Designing a minibinder against a DUF6036 domain-containing protein

The target was a DUF6036 domain-containing protein from an Acidobacteriota bacterium.

Target sequence: MPVDQETHALPSPWKEFLSELDDMLTEPVELHCIGGFVLTLFYGLPRTTGDIDYYTAIPPNLDLDAMAGQGSALHGKHKVWLHRVGVANLPEDYTTRLSEMASGQFKRLKILAPDAYDCILSKLERASPKDRDDADYLFRSQKLDAQVLRDRYKNELRHNLIGKIEWHDQTLELWIDIFTAPR

Starting binder sequence: SLGLMSREELEAPAKLYKENVDVPPEEGRAEFKELMLLKLKYSKGATDAELEAYEDVIQEIANEFI

Predicted starting complex, target first:
């Protein structure tokens, strides 16, 4: 079970930043967040984090960059910002597995985290040493199942890859060998 | 010798790496070397002594293909 972020207040400065953003909203808004913000504050990865990366906002076309992006008044005040990521490489049905962060703390804003398998798989495209270490931590700390990870890759990600299919296949199997090695 | 992975078996991953990863060559060679040592350790069960024995051949392959 992930760190219980649904009942935990977000720490500063994200609490104040997101509360002020929430106060500016006139309609319900969902953010599908990714990256270090989710990994550290929802999954408990022991490292510092900065900006809030998100892939999808619902409704679309709200000008979140002006409200809370880099260079906004909120950024200047709180020293963090909201960063839209154009490509997330998430499994096809990731939206069916989202969890709300800081549930009950906002009037209109919902901050949603992908499940741990989807977070790991989103890192496979870049697969840097840092991405691998983050995925290893997540796999072990969330007690994930290697076969579920393989099945989700096969069924929801592999067919959407633009090139590098053999590279992704080999990278995932190496990662699983690392993640499942006795410690 | 090279019982866990032959020289030819190491060359295929180097070519695949070069085809798929676009980084400066010094960075690429370092990353490739790390990946092959991880594969030997975790996928092939290499001991520390075997890993040491592979370092020169992996470096030679990295220099040749990356």
């Amino acid at each position: 079970m992930p760190v219980d972020q649904e009942t935990h207040a977000l720490p500063s400065p994200w609490k104040e930043f997101l509360s002020e953003l929430d106060d500016m909203l006139t309609e319900p808004v969902e953010l599908h967040c990714i990256g270090g913000f989710v990994l550290t504050l929802f999954y408990g990865l022991p490292r510092t984090t900065g900006d809030i990366d998100y892939y999808t906002a619902i409704p679309p076309n709200l000008d979140l960059d002006a409200m809370a992006g880099q260079g906004s008044a909120l950024h200047g005040k709180h020293k963090v910002w909201l960063h839209r990521v154009g490509v997330a490489n998430l499994p096809e049905d990731y939206t069916t597995r989202l969890s709300e962060m800081a549930s009950g703390q906002f009037k209109r804003l919902k901050i949603l985290a992908p499940d741990a398998y989807d977070c790991i798989l989103s890192k496979l495209e870049r697969a840097s040493p840092k991405d691998r270490d983050d995925a290893d931590y997540l796999f072990r700390s969330q007690k994930l199942d290697a076969q579920v990870l393989r099945d989700r890759y096969k069924n929801e990600l592999r067919h959407n890859l633009i090139g590098k299919i053999e590279w992704h296949d080999q990278t995932l199997e190496l990662w699983i060998d690392i993640f499942t090695a006795p410690r | 010798s090279l019982g866990l992975m032959s020289r030819e078996e190491l060359e295929a991953p180097a070519k695949l790496y070069k085809e798929n990863v676009d980084v400066p060559p010094e960075e690429g060679r370092a990353e490739f070397k790390e990946l092959m040592l991880l594969k030997l350790k975790y996928s092939k069960g290499a001991t520390d002594a075997e890993l040491e024995a592979y370092e020169d051949v992996i470096q030679e392959i990295a220099n040749e293909f990356i």

All structures and binding outcomes described here were predicted by computer, and none was measured.

Trial 1. Changing Y to F at position 17 seemed to enhance predicted affinity, and the variant became the running best. This residue, in the binder's first helix, lay against the target's W167 both before and after. The edit removed only a hydroxyl group, so a purely nonpolar ring may have suited the tryptophan better. The binder's E31 also came to rest on the target's P129.

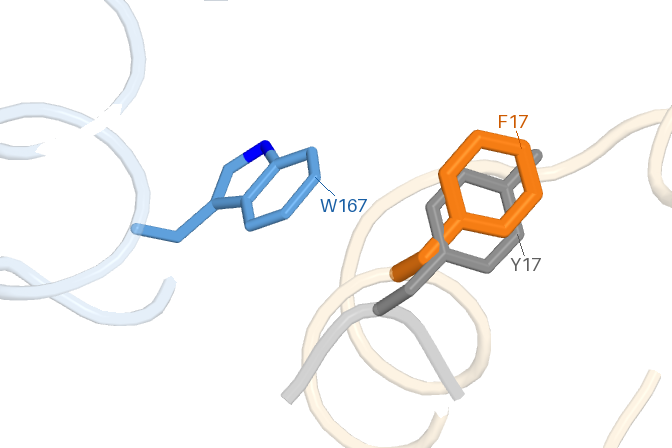
Y to F at position 17 beside the target's W167, with the old side chain in gray, the new one in orange and target residues in blue. Here and below, any dashes link polar atoms that lie close in one sampled model; the description keeps to bonds found in a majority of the models.

Trial 2. In the prediction, L to I at position 10 appeared to be neutral, and the running best was unchanged. Neither side chain at this first-helix position kept up a contact with the target, which probably explains why exchanging one hydrophobic isomer for another mattered so little.

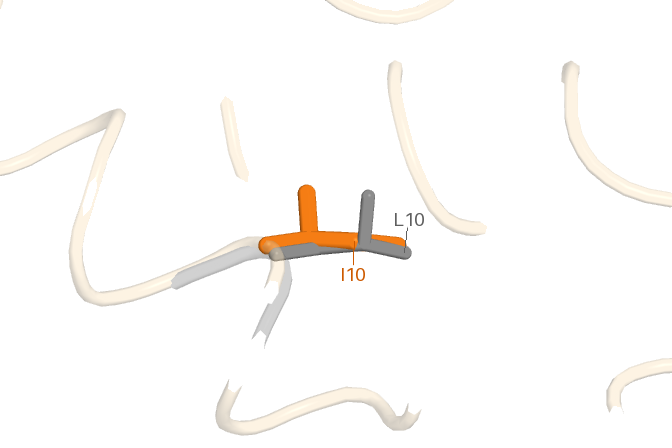
L to I at position 10, with no target residue near enough to draw.

Trial 3. Relative to the running best, L to H at position 16 seemed to strongly disfavor formation of the modelled complex and was discarded. From the first helix, leucine had touched the target's K164, E166 and W167, whereas histidine reached only W167. The binder's V21 also lost W167, although its L35 gained the target's L174. A flat, polar ring was probably a poor substitute for leucine against this patch.

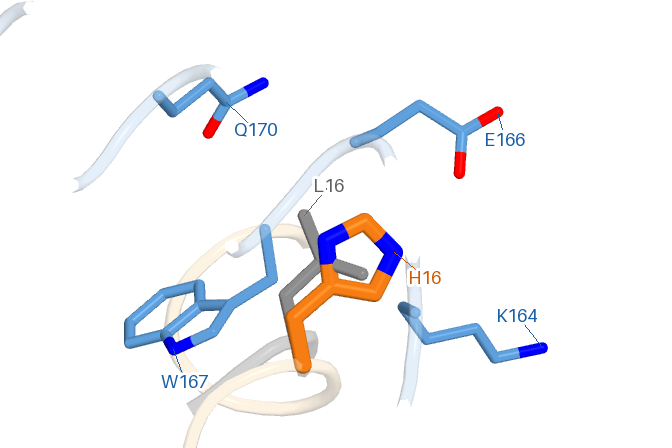
L to H at position 16, with the target's K164, E166, W167 and Q170.

Trial 4. Changing E to R at position 19 seemed to diminish predicted affinity sharply, and the edit was dropped. This first-helix glutamate had formed a salt bridge with K164, in a target loop, while arginine found no lasting partner. The binder's N20 also lost its hydrogen bond to the K164 backbone. Placing a positive charge near the lysine may have turned an attraction into a repulsion.

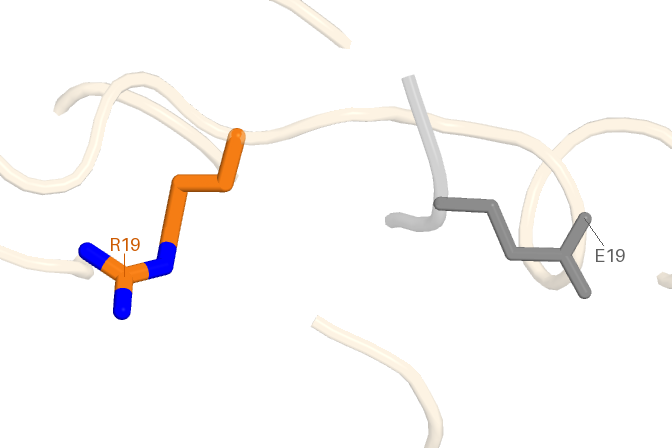
E to R at position 19, with the old binder laid onto the new pose and no target residue near enough to draw.

Trial 5. As modelled, S to K at position 43 appeared to compromise binding severely and was not kept. Serine, in the binder's second helix, had made a hydrogen bond to the target's D177. Lysine might in principle pair with an aspartate, but the variant could not be placed reliably on the target. The site may have had room only for a short hydrogen-bond donor.

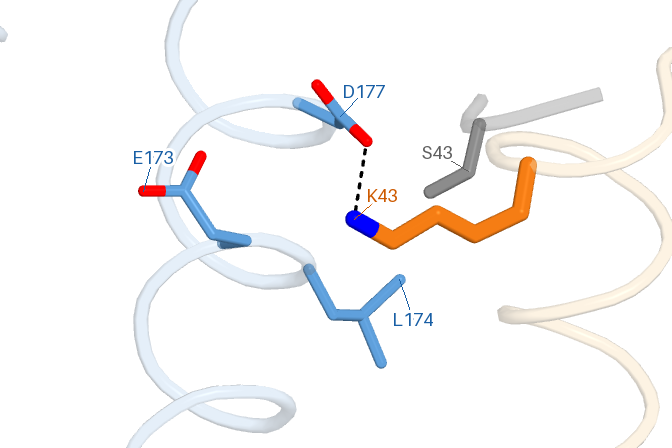
S to K at position 43, with the target's E173, L174 and D177.

Trial 6. Relative to the running best, P to N at position 13 together with K to R at position 15 seemed to favor formation of the predicted complex, and both edits were carried forward. Proline had grazed the target's W167, and asparagine instead brushed Q170. Position 15 stayed clear of the target with either side chain. Removing a proline can steady a helix, here the binder's first, but the contacts explained little and neither edit could be credited alone.

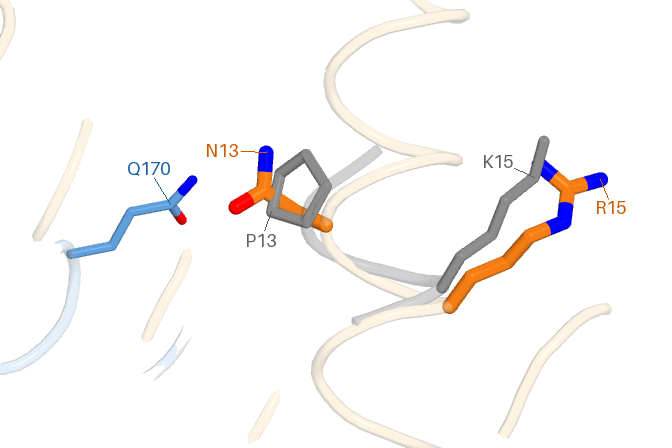
P to N at position 13 and K to R at position 15, with the target's Q170.

Trial 7. Changing L to D at position 38 seemed to diminish predicted affinity greatly, so leucine stayed. From the second helix, it had rested against the target's R132 and I178. Aspartate formed a salt bridge with R132 and touched L174 and I178, and the binder's K39 also reached L174. The new ion pair probably could not repay the cost of losing leucine's fit and holding a charge against hydrophobic side chains.

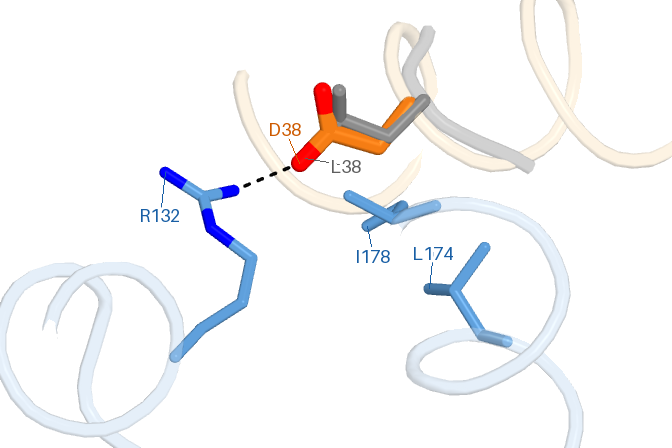
L to D at position 38, with the target's R132, L174 and I178.

Trial 8. In the prediction, L to W at position 16 appeared to compromise binding, and the running best stood. Tryptophan kept leucine's contacts with the target's E166 and W167 and extended to Q170. Covering more surface therefore did not help. Taken with the histidine result, this suggested that leucine's compact, aliphatic shape fitted the site better than a rigid ring.

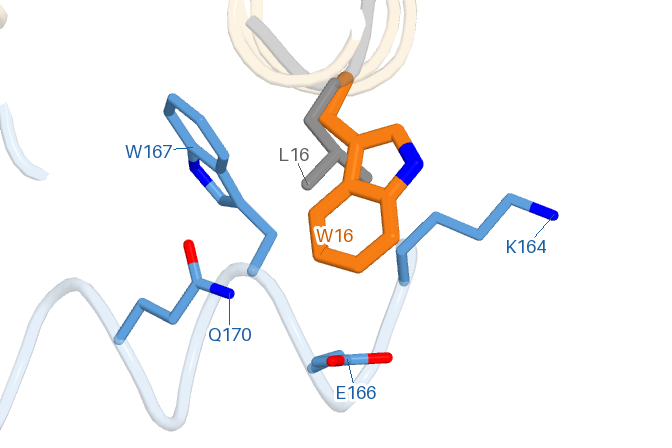
L to W at position 16, with the target's K164, E166, W167 and Q170.

Trial 9. Relative to the running best, V to P at position 21 seemed to strongly disfavor formation of the modelled complex and was set aside. Valine, in the loop after the binder's first helix, had leaned on the target's W167. Proline lost that contact, although the binder's K39 gained one with the target's L174. Proline restricts the backbone, and it may have bent the loop away from the tryptophan.

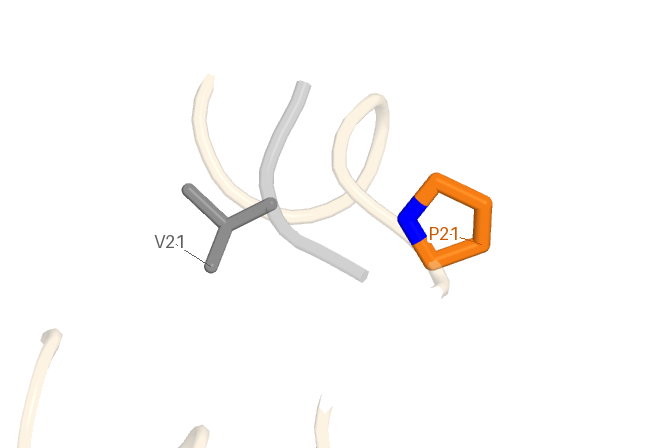
V to P at position 21, with the old binder laid onto the new pose and no target residue near enough to draw.

Trial 10. Combining E to Y at position 19 with L to D at position 38 seemed to diminish predicted affinity, and neither edit was kept. E19 now only skimmed the target's K164, and tyrosine made no stable contact. D38 again paired with R132 beside L174 and I178. Elsewhere, the binder's E27 and E31 formed salt bridges with the target's R126 and its E34 met P129, while its L16 lost E166. The decline was milder than with D38 alone, perhaps owing to these shifts. It also hinted that the trouble in trial 4 lay more in arginine's charge than in losing glutamate.

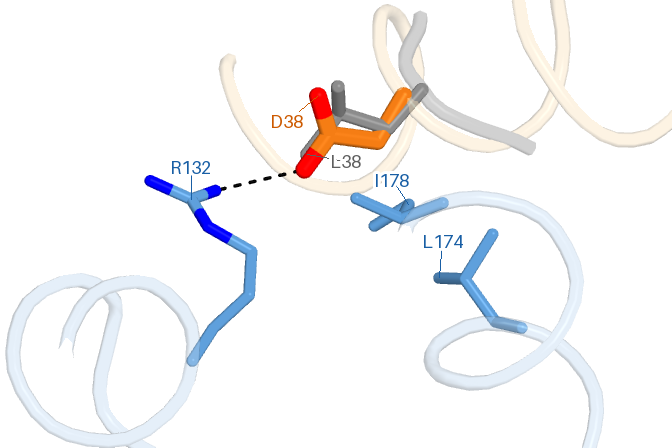
L to D at position 38 in trial 10, with the target's R132, L174 and I178.

Trial 11. As modelled, K to M at position 39 together with Y to K at position 42 appeared to compromise binding severely, and the pair was rejected. In the second helix, K39 had hydrogen-bonded to the target's Q170, and Y42 had lain across D177, I178 and A181. The variant had no dependable bound position. Methionine could not replace lysine as a donor, and lysine lacked tyrosine's broad face, so either change or both could have been responsible.

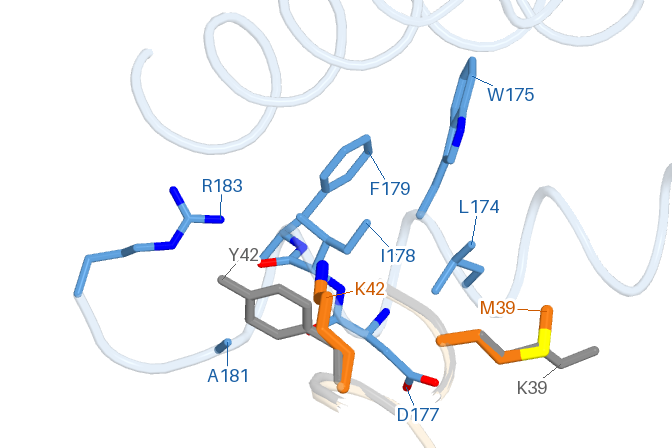
Y to K at position 42 and K to M at position 39, laid onto the earlier design's pose, with the target's L174, W175, D177, I178, F179, A181 and R183.

Trial 12. Relative to the running best, E to Q at position 27 seemed to favor formation of the predicted complex and was carried forward. The edit removed a negative charge from the second helix, but neither residue engaged the target consistently. Some way off, the backbone of the binder's N20 gained a hydrogen bond to the target's K164. Any benefit was presumably indirect, and the contacts did not show how it arose.

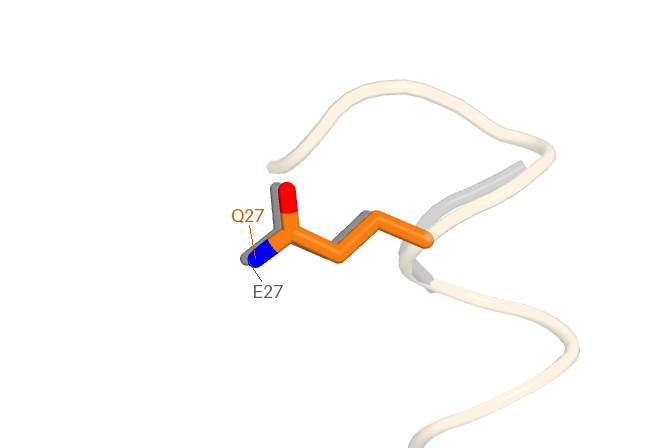
E to Q at position 27, with no target residue near enough to draw.

Trial 13. Changing L to Y at position 16 seemed to diminish predicted affinity, and leucine was retained. In the running best, leucine touched the target's E166, W167 and Q170. Tyrosine lay against K164 and W167 and hydrogen-bonded to E166. The binder's K39 lost its bond to Q170, and N20 traded the bond from its own backbone for one to the backbone of K164. Once again a ring seemed to fit less well, even with an added hydrogen bond.

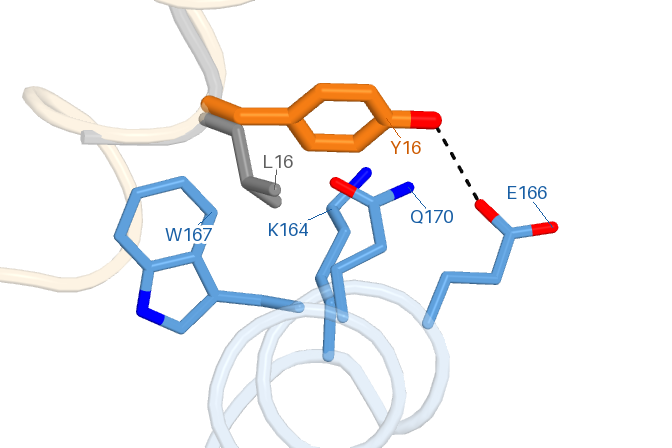
L to Y at position 16, with the target's K164, E166, W167 and Q170.

Trial 14. In the prediction, N to Y at position 13 together with Y to N at position 42 appeared to compromise binding severely, and both were discarded. N13 had only lightly met the target's Q170, while Y42 had covered D177, I178 and A181. No trustworthy arrangement of the complex emerged. Since trial 11 also removed Y42 and ended similarly, losing that ring was a plausible cause, but it was never tested alone, and a bulky Y13 could have contributed.

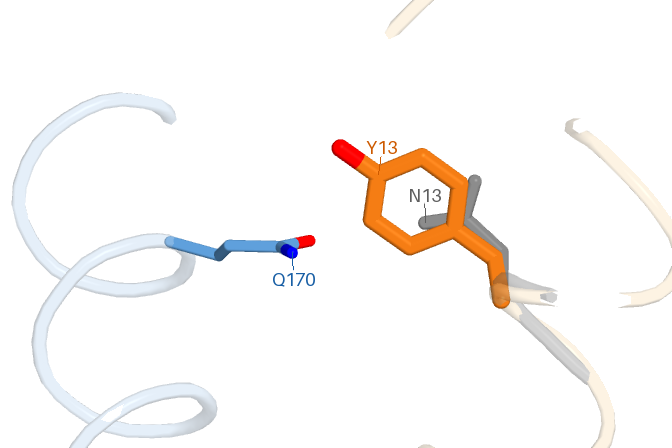
N to Y at position 13, laid onto the earlier design's pose, with the target's Q170.

Trial 15. Relative to the running best, E to K at position 31 seemed to strongly disfavor formation of the modelled complex and was not adopted. This second-helix glutamate had sat against the target's P129, which lysine hardly reached. The binder's E19 regained its salt bridge with K164, N20 switched its hydrogen bond as in trial 13, and L38 took over the L174 contact from L35. A positive charge may have been unwelcome near the target's R126 and R132.

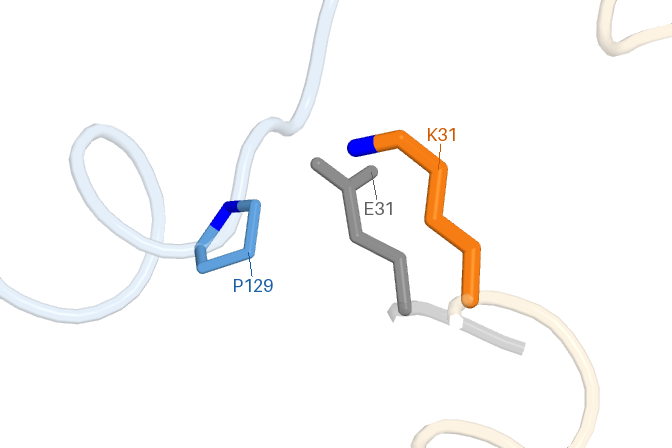
E to K at position 31, with the target's P129.

Trial 16. Changing L to I at position 38 seemed to diminish predicted affinity sharply, and the edit was dropped. Isoleucine kept the target's I178 but touched L174 in place of R132, and the binder's L35 lost W167. Isoleucine is about as hydrophobic as leucine but branches closer to the backbone. Together with the aspartate results, this suggested that the site depended on leucine's particular shape.

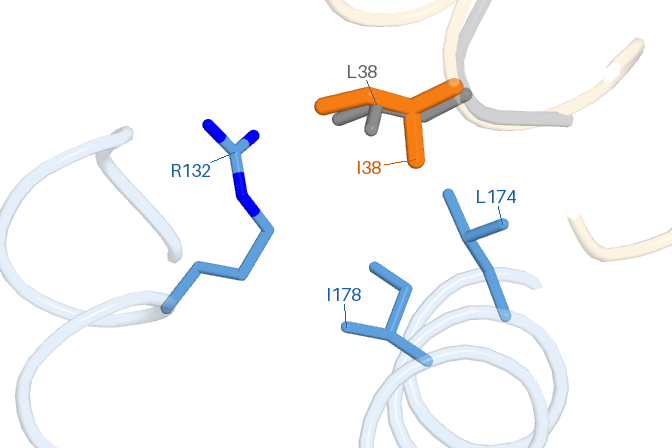
L to I at position 38, with the target's R132, L174 and I178.

The best design overall came from trial 12 and carried P to N at position 13, K to R at position 15, Y to F at position 17 and E to Q at position 27. It was predicted to bind far better than the starting design, and its interface was modelled with confidence.

Final binder sequence: SLGLMSREELEANARLFKENVDVPPEQGRAEFKELMLLKLKYSKGATDAELEAYEDVIQEIANEFI

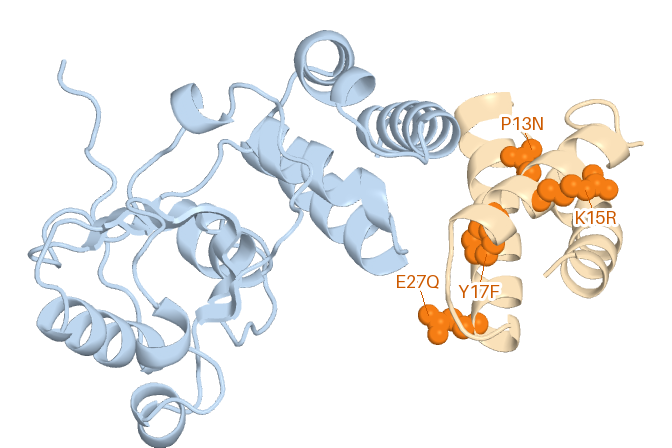
The whole final complex, with the target in pale blue, the binder in pale orange and the side chains that differ from the start as orange spheres.

The predictions favored a binder that surrounded the target's W167 with nonpolar side chains, supplied by L16, F17, V21 and L35, while N20 lay alongside and bonded to K164. Leucine was preferred to every ring tried at position 16, and phenylalanine to tyrosine at position 17. Along the binder's second helix, the favored arrangement had leucine at position 38 against R132 and I178, and probably a broad aromatic ring at position 42 over D177, I178 and A181. Polar partners completed the interface: the binder's E31 lay on P129, E34 paired with R132, K39 bonded to Q170 and the small S43 to D177.

The predictions argued against arginine at position 19, lysine at 31 or 43, proline at 21, and aspartate or isoleucine at 38. They also cautioned against giving up a well-fitting leucine for a new salt bridge or hydrogen bond.